Student: What is the target, and where is its binding site?

Tutor: It is a DUF1330 domain-containing protein from Actinomycetota. The site spans helices, strands and loops, mixing nonpolar side chains with polar groups.

Student: The target sequence is: MDIQQTEKIEEIEMSVYFVVQEQVNDQDGLERYMKAASASSLGRGRAIIVDNNVTAVEGDWHGSRLVVLEFDDDEAFREWYDSPEYQEALPLRLSSTDSRAVLAKGLR

The starting design, a 67-residue minibinder, is: SLPPDELDAFMVIFAIYVVQTDVDDEEIIDTGIDILERYLRVVDDPRAEELYRRLLELRERVRRANQ

Backbone model:
């Protein structure tokens, strides 16, 4: 092990993924949510999957809508999720859907 | 307020929702179209171009159904 190998011991940053399974119960309400949520900014986040009619492969999968957002880290997620703009829109999503959401660590 | 030159991920989520669920509200469809037009003026994105084309076709279909 030489000095040049020390440069390989850098911190590993892992993205986080906000994964939402949704059964949409009020389509008009969800449309209002999306319009209101457009006032917020993902900032250091990005959409990875938006599928409004998922194909179940196995198991008892919840809902037909799947959204996956990727953020640089937990702080990036909180900057968006806890923003005043998003928090104002959030009740519209929660009242329009039966949603299950997690924050998961990515491999990278 | 919305950035004039920037497409937020929620704008993309909105446009995809409109196309995939065959929304029949012309005002909502027009909103999706406006979003993608602003984006495509500054970004060369083949997936967004295809989504835009699908929104235009959807709007024509809805307009004809309302006549």
């Amino acid at each position: 092990m030489d000095i040049q190998q020390t440069e390989k011991i850098e911190e590993i940053e892992m993205s986080v993924y906000f994964v939402v399974q949704e059964q949409v119960n009020d389509q008009d309400g969800l449309e209002r949510y999306m319009k209101a949520a457009s006032a917020s900014s993902l900032g250091r986040g990005r959409a990875i999957i938006v599928d409004n009619n998922v194909t179940a492969v196995e198991g008892d999968w919840h809902g037909s809508r799947l959204v996956v957002l990727e953020f640089d880290d937990d702080e990036a997620f909180r900057e968006w999720y806890d923003s005043p703009e998003y928090q104002e829109a959030l009740p519209l999503r929660l009242s329009s859907t039966d949603s299950r959401a997690v924050l998961a660590k990515g491999l990278r | 307020s919305l950035p004039p030159d920037e497409l937020d991920a929620f704008m993309v989520i909105f446009a995809i929702y409109v196309v995939q669920t065959d929304v029949d509200d012309e005002e909502i469809i027009d909103t999706g179209i406006d979003i993608l037009e602003r984006y495509l003026r500054v970004v060369d994105d083949p997936r967004a171009e295809e989504l835009y084309r699908r929104l235009l076709e959807l709007r024509e279909r809805v307009r004809r159904a309302n006549q």

How should I read the results?

Tutor: Every structure and change in binding here is a computational prediction, not a measurement. Each mutant edits the binder and is compared with the running best, initially the starting design.

Student: What happens with D8N, in a loop, and F14Y, in the first helix?

Tutor: The starting design cannot be placed reliably on the target, so its contacts are unknown. The modelled interface stays about the same, and the placement remains uncertain. Neither edit is kept.

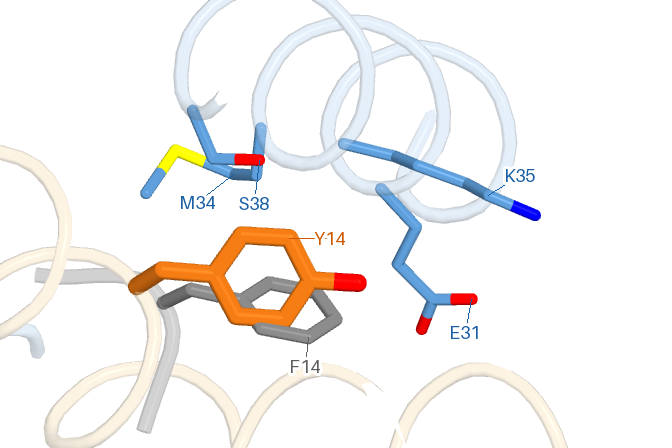
F14Y near target E31, M34 and K35, with the old side chain gray, the new one orange and target residues blue. Dashes in these pictures mark polar contacts in a single prediction; the text goes by what most predictions agree on, which may be fewer bonds.

Student: How about F10V in the first helix, with E27G in the second?

Tutor: The modelled interface deteriorates, so both are dropped. Valine offers less surface than phenylalanine, and glycine can destabilize a helix, but without a dependable pose either explanation is a guess.

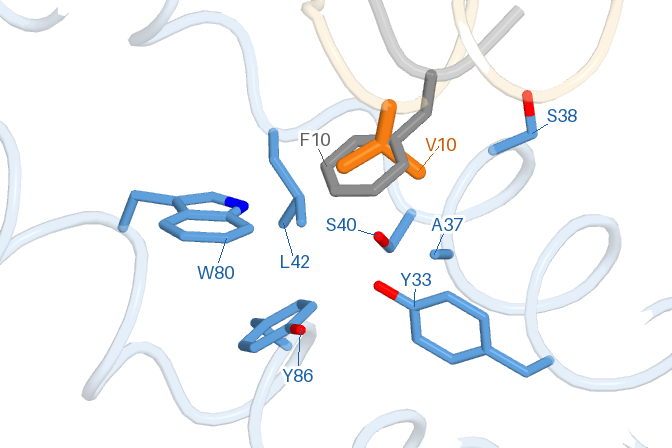
F10V beside target Y33, W80 and Y86.

Student: And I13V with Q20S, both in the first helix?

Tutor: There is little change in the modelled interface. Both side chains get shorter, no clear docking emerges, and the start remains the running best.

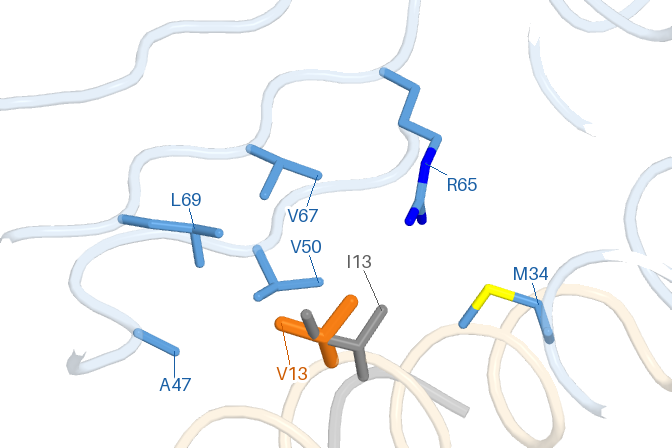
I13V near target A47 and V50.

Student: What do F10M and Y17H do on that helix?

Tutor: They leave the modelled interface roughly level and are set aside. Two aromatic residues give way to a flexible chain and a smaller polar ring, with no trustworthy contacts to interpret.

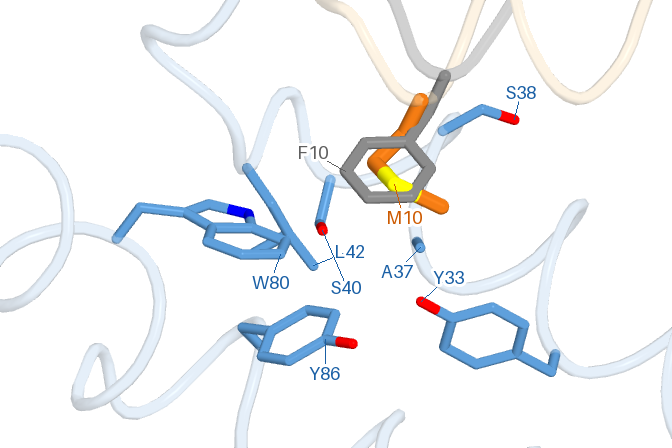
F10M among target Y33, L42 and W80.

Student: What about M11T with I13M, also in the first helix?

Tutor: The modelled interface neither improves nor deteriorates appreciably. Position 11 becomes more polar and 13 more flexible, but the pose is unresolved and neither edit stays.

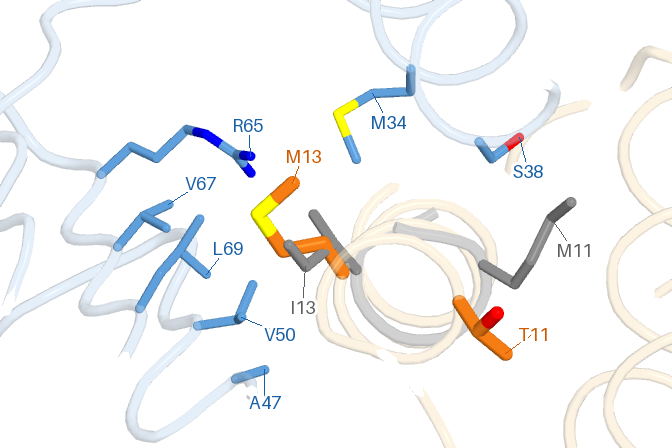
I13M and M11T with target M34, S38 and V50.

Student: Suppose the edits are D8V and F10L?

Tutor: Then the modelled interface deteriorates, and the start stands. A nonpolar residue may suit the loop poorly, or leucine may replace the ring badly. There are no reliable contacts to settle it.

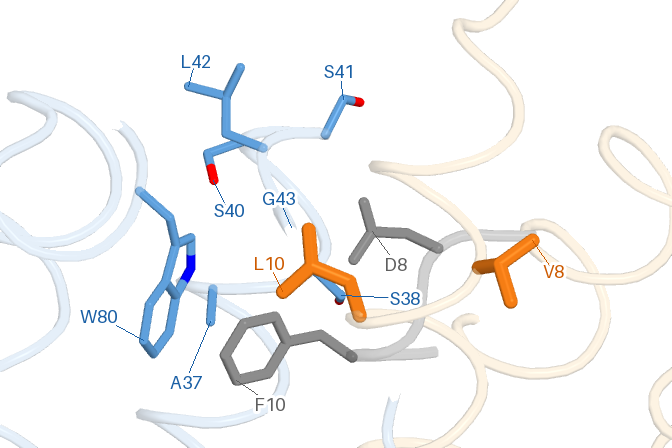
F10L and D8V near target A37, S38 and L42.

Student: What does I13V do alone?

Tutor: The modelled interface is essentially unchanged, so it isn't retained. One carbon fewer seems to matter little in this still unplaced binder.

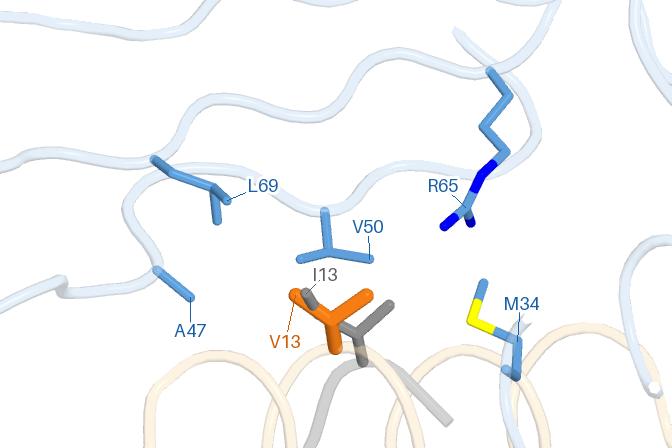
I13V alongside target M34, A47 and V50.

Student: How does D8N fare with I16T, in the first helix?

Tutor: The modelled interface improves, making this the running best, and the binder now has a credible pose. Its N8 hydrogen-bonds to the backbone of target S38 and S40, while its T16 rests against target V50. Asparagine can donate hydrogen bonds to backbone carbonyls, which aspartate normally cannot, and the smaller threonine may fit better against the strand. Either or both could contribute.

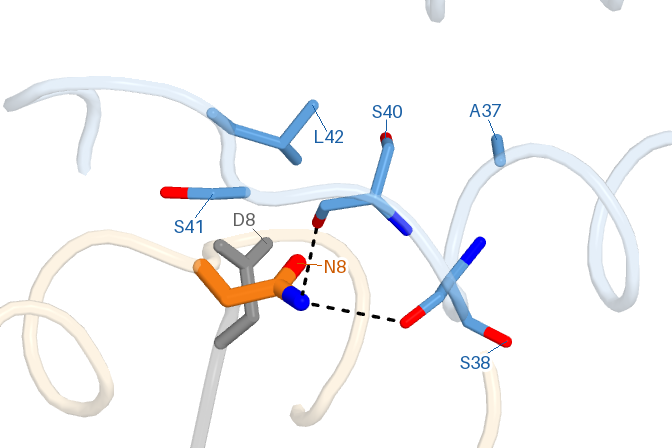
D8N beside target S38 and S40.

Student: Binder Y17 lies against target E31 and M34 and hydrogen-bonds to that glutamate. What follows from Y17I?

Tutor: A sharp deterioration of the modelled interface, so tyrosine stays. The mutant has no dependable placement. Isoleucine lacks both the broad ring and the hydroxyl, so it probably gives up packing and a polar anchor on the target helix together.

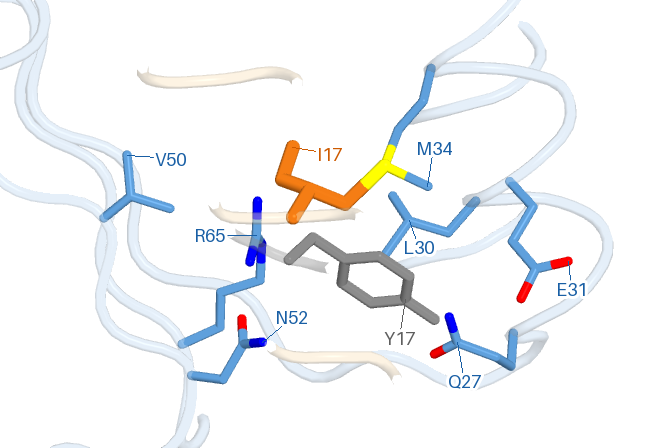
Y17I facing target L30, E31 and M34.

Student: Binder I13 touches target V50, and binder E27 forms a salt bridge with target K35. What about I13T with E27K?

Tutor: The modelled interface deteriorates, and neither is carried forward. The pose becomes uncertain. Lysine could repel target K35, and threonine could be too polar at position 13, but their effects can't be separated.

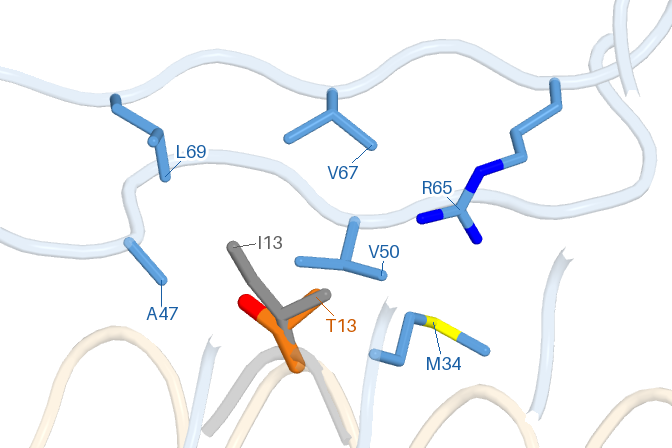
I13T near target A47, V50 and L69.

Student: Binder A9, in the first helix, contacts target R46 and A47. What if A9P accompanies I13V, at the contact with target V50?

Tutor: This pair improves the modelled interface and joins the running best. Binder P9 keeps alanine's partners and adds target G45 and L69, while binder V13 still meets target V50. Binder N8 gains a backbone hydrogen bond to target A37 and packing against target S38, and binder F10 reaches target L69. Proline is often comfortable at the start of a helix, where it may add both rigidity and nonpolar surface, though this mutant alone can't assign credit.

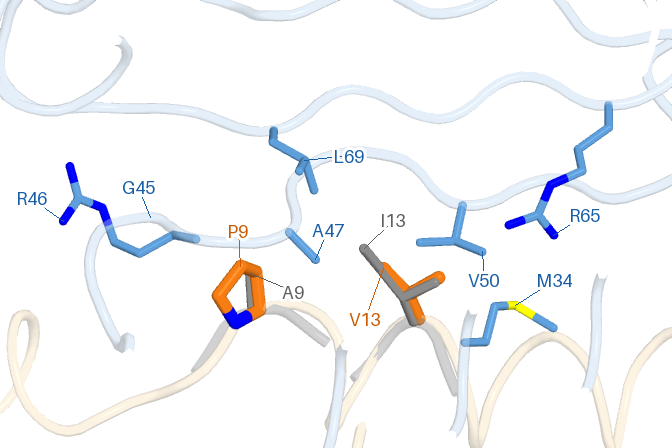
A9P and I13V with target G45, R46, A47 and V50.

Student: Binder N8 now bonds to the backbone of target A37, S38 and S40, and binder T16 touches target V50. What do N8D and T16I do?

Tutor: The modelled interface deteriorates greatly, so both reversions are rejected. No reliable pose survives. Losing the amide donor, crowding position 16, or both could explain it.

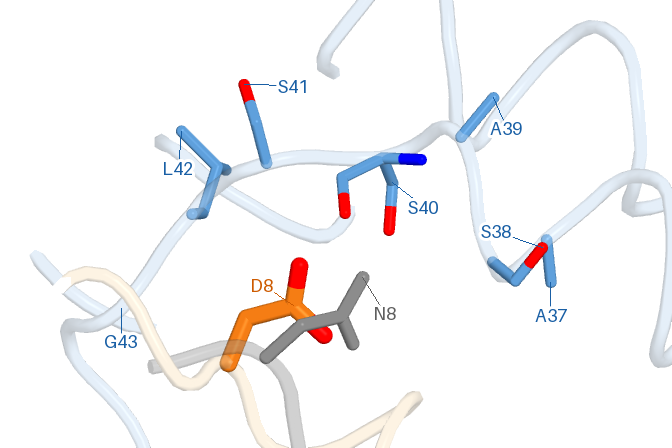
N8D beside target A37, S38 and S40.

Student: Binder F10 nestles among target Y33, A37, S38, L69, W80 and Y86. Binder Q20 hydrogen-bonds to the backbone of target V50 and N52, and to the latter's side chain. How do F10A and Q20M fare?

Tutor: The modelled interface deteriorates severely, and the running best holds. The docking is no longer clear. Alanine would leave a largely aromatic pocket empty, and methionine cannot reproduce glutamine's hydrogen bonds. Either loss could be costly.

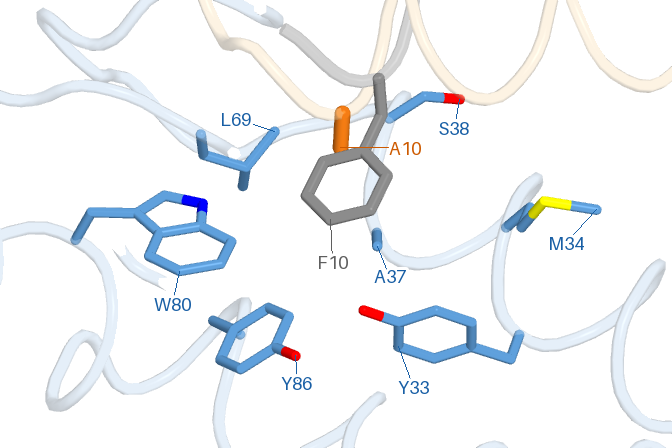
F10A among target Y33, W80 and Y86.

Student: And V13I alone, where the binder's valine meets target V50?

Tutor: The modelled interface holds about steady, so valine remains. Isoleucine touches target A47 as well as V50, while binder F10 loses target L69. Since either residue serves at 13, the earlier gain from A9P with I13V probably comes from the proline.

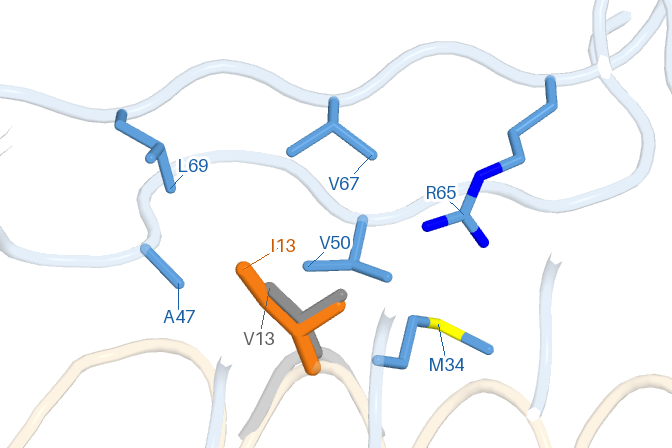
V13I next to target A47 and V50.

Student: Binder D5, in a loop, has no lasting target contact, while Q20 has its hydrogen bonds to target V50 and N52. What about D5S with Q20K?

Tutor: They cause a large deterioration in the modelled interface and are discarded. The new contacts can't be established. Glutamine both donates and accepts hydrogen bonds, whereas lysine only donates, so Q20K is the likelier cause, although it isn't isolated.

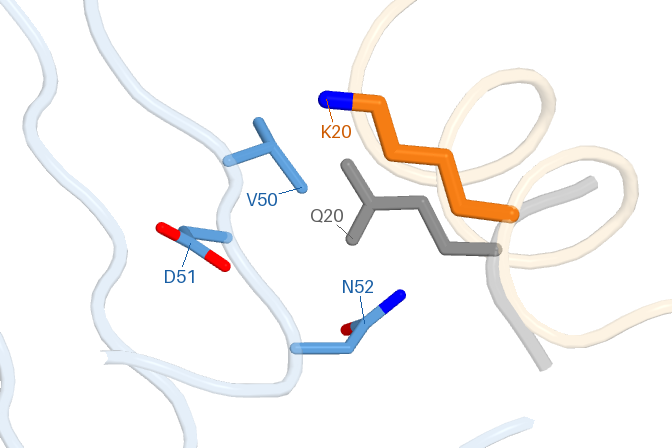
Q20K near target V50, D51 and N52.

Student: Binder I35, in the second helix, only grazes target S38. What does I35Y do?

Tutor: The modelled interface improves greatly, and Y35 enters the running best. The tyrosine packs against target S38, although binder F10 loses contact with target Y86. The longer aromatic side chain probably spans a gap that isoleucine leaves open.

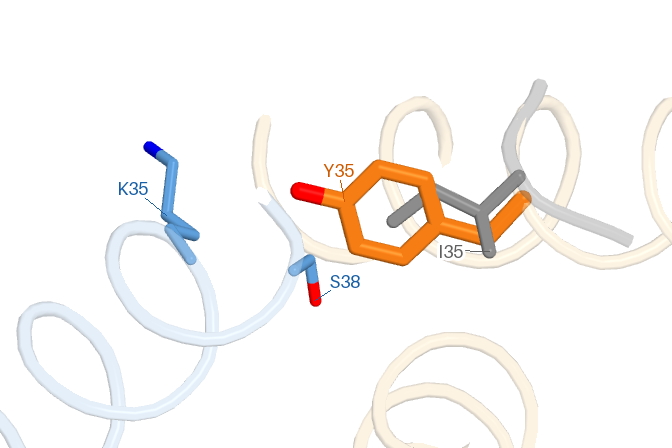
I35Y beside target K35 and S38.

Student: Binder F14 leans on target M34 and K35, and binder T16 on target V50. What happens with F14Y and T16I?

Tutor: The modelled interface deteriorates steeply, and both are left behind. The new residues keep the same partners, but binder P9 and V12 lose target A47. The contacts explain this only partly: added bulk may shift the helix. T16I appears in two heavy losses, which makes it suspect, but tyrosine's hydroxyl could also interfere.

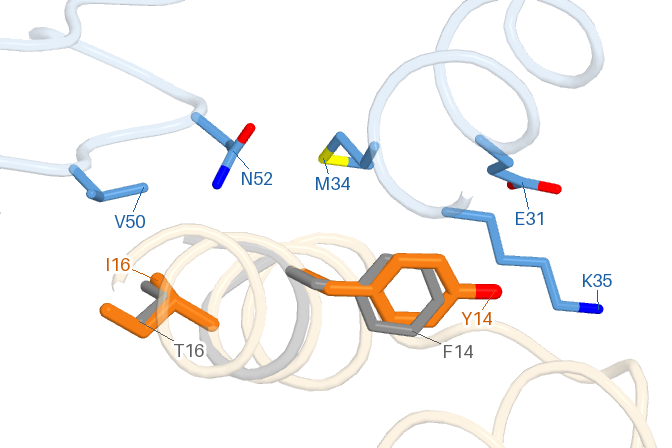
F14Y and T16I with target M34, K35 and V50.

Student: Binder L7, in the loop, just brushes target G43, and binder F10 sits against target Y33, A37, S38, L69 and W80. What about L7G with F10W?

Tutor: With these the modelled interface improves, and both are kept. Binder G7 has no persistent contact. Binder W10 retains target Y33, A37, S38 and W80, trades L69 for L42 and Y86, and hydrogen-bonds to target S40 and the A37 backbone. Binder P9 gains target L42 and loses G45, binder I28 gains target E31, and binder N8 loses its bond to target A37 and its packing on S38. Tryptophan plausibly fills the pocket better while offering a ring NH for hydrogen bonding, though glycine may also help the loop adjust.

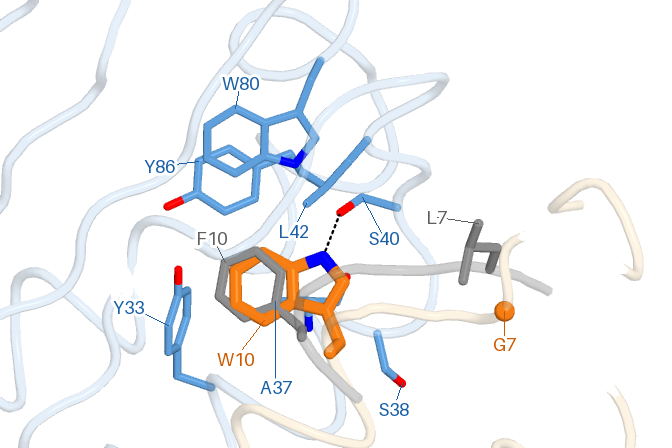
F10W and L7G with target Y33, A37, S40, L42 and W80.

Student: Which design is best overall?

Tutor: That last mutant, which carries L7G, D8N, A9P, F10W, I13V, I16T and I35Y. Its modelled interface is much improved over the start and is confidently predicted. Its sequence is: SLPPDEGNPWMVVFATYVVQTDVDDEEIIDTGIDYLERYLRVVDDPRAEELYRRLLELRERVRRANQ

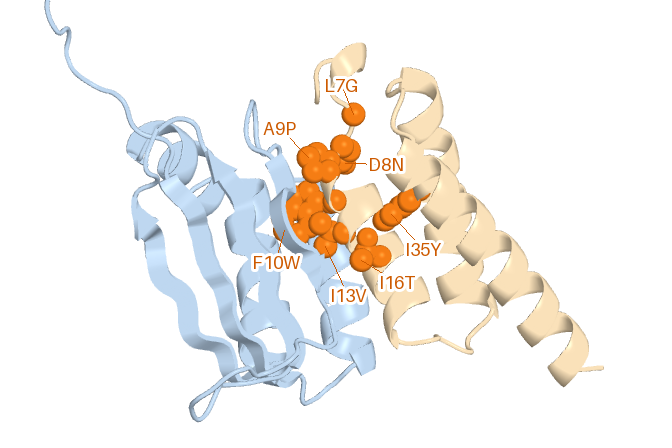
The final complex, with the target pale blue, the binder pale orange and side chains that differ from the start as orange spheres.

Student: So what does this target want from a binder?

Tutor: The predictions favor a first helix that combines nonpolar packing with polar anchors. Binder position 10 suits a large aromatic, tryptophan in the best design, in the pocket of target Y33, W80 and Y86. Binder F14 covers target M34 and K35, and binder Y17 supplies a ring and a hydroxyl for target E31. Neutral amides at binder 8 and 20 bond to the target backbone at either end. Proline is favored at 9, valine or isoleucine at 13, a compact threonine at 16, and tyrosine at 35 to reach target S38.

The predictions argue most directly against replacing binder Y17 with isoleucine. Paired edits also caution against small residues at 10, losing the amide at 20, restoring isoleucine at 16, and combining a polar residue at 13 with a positive charge at 27, opposite target K35.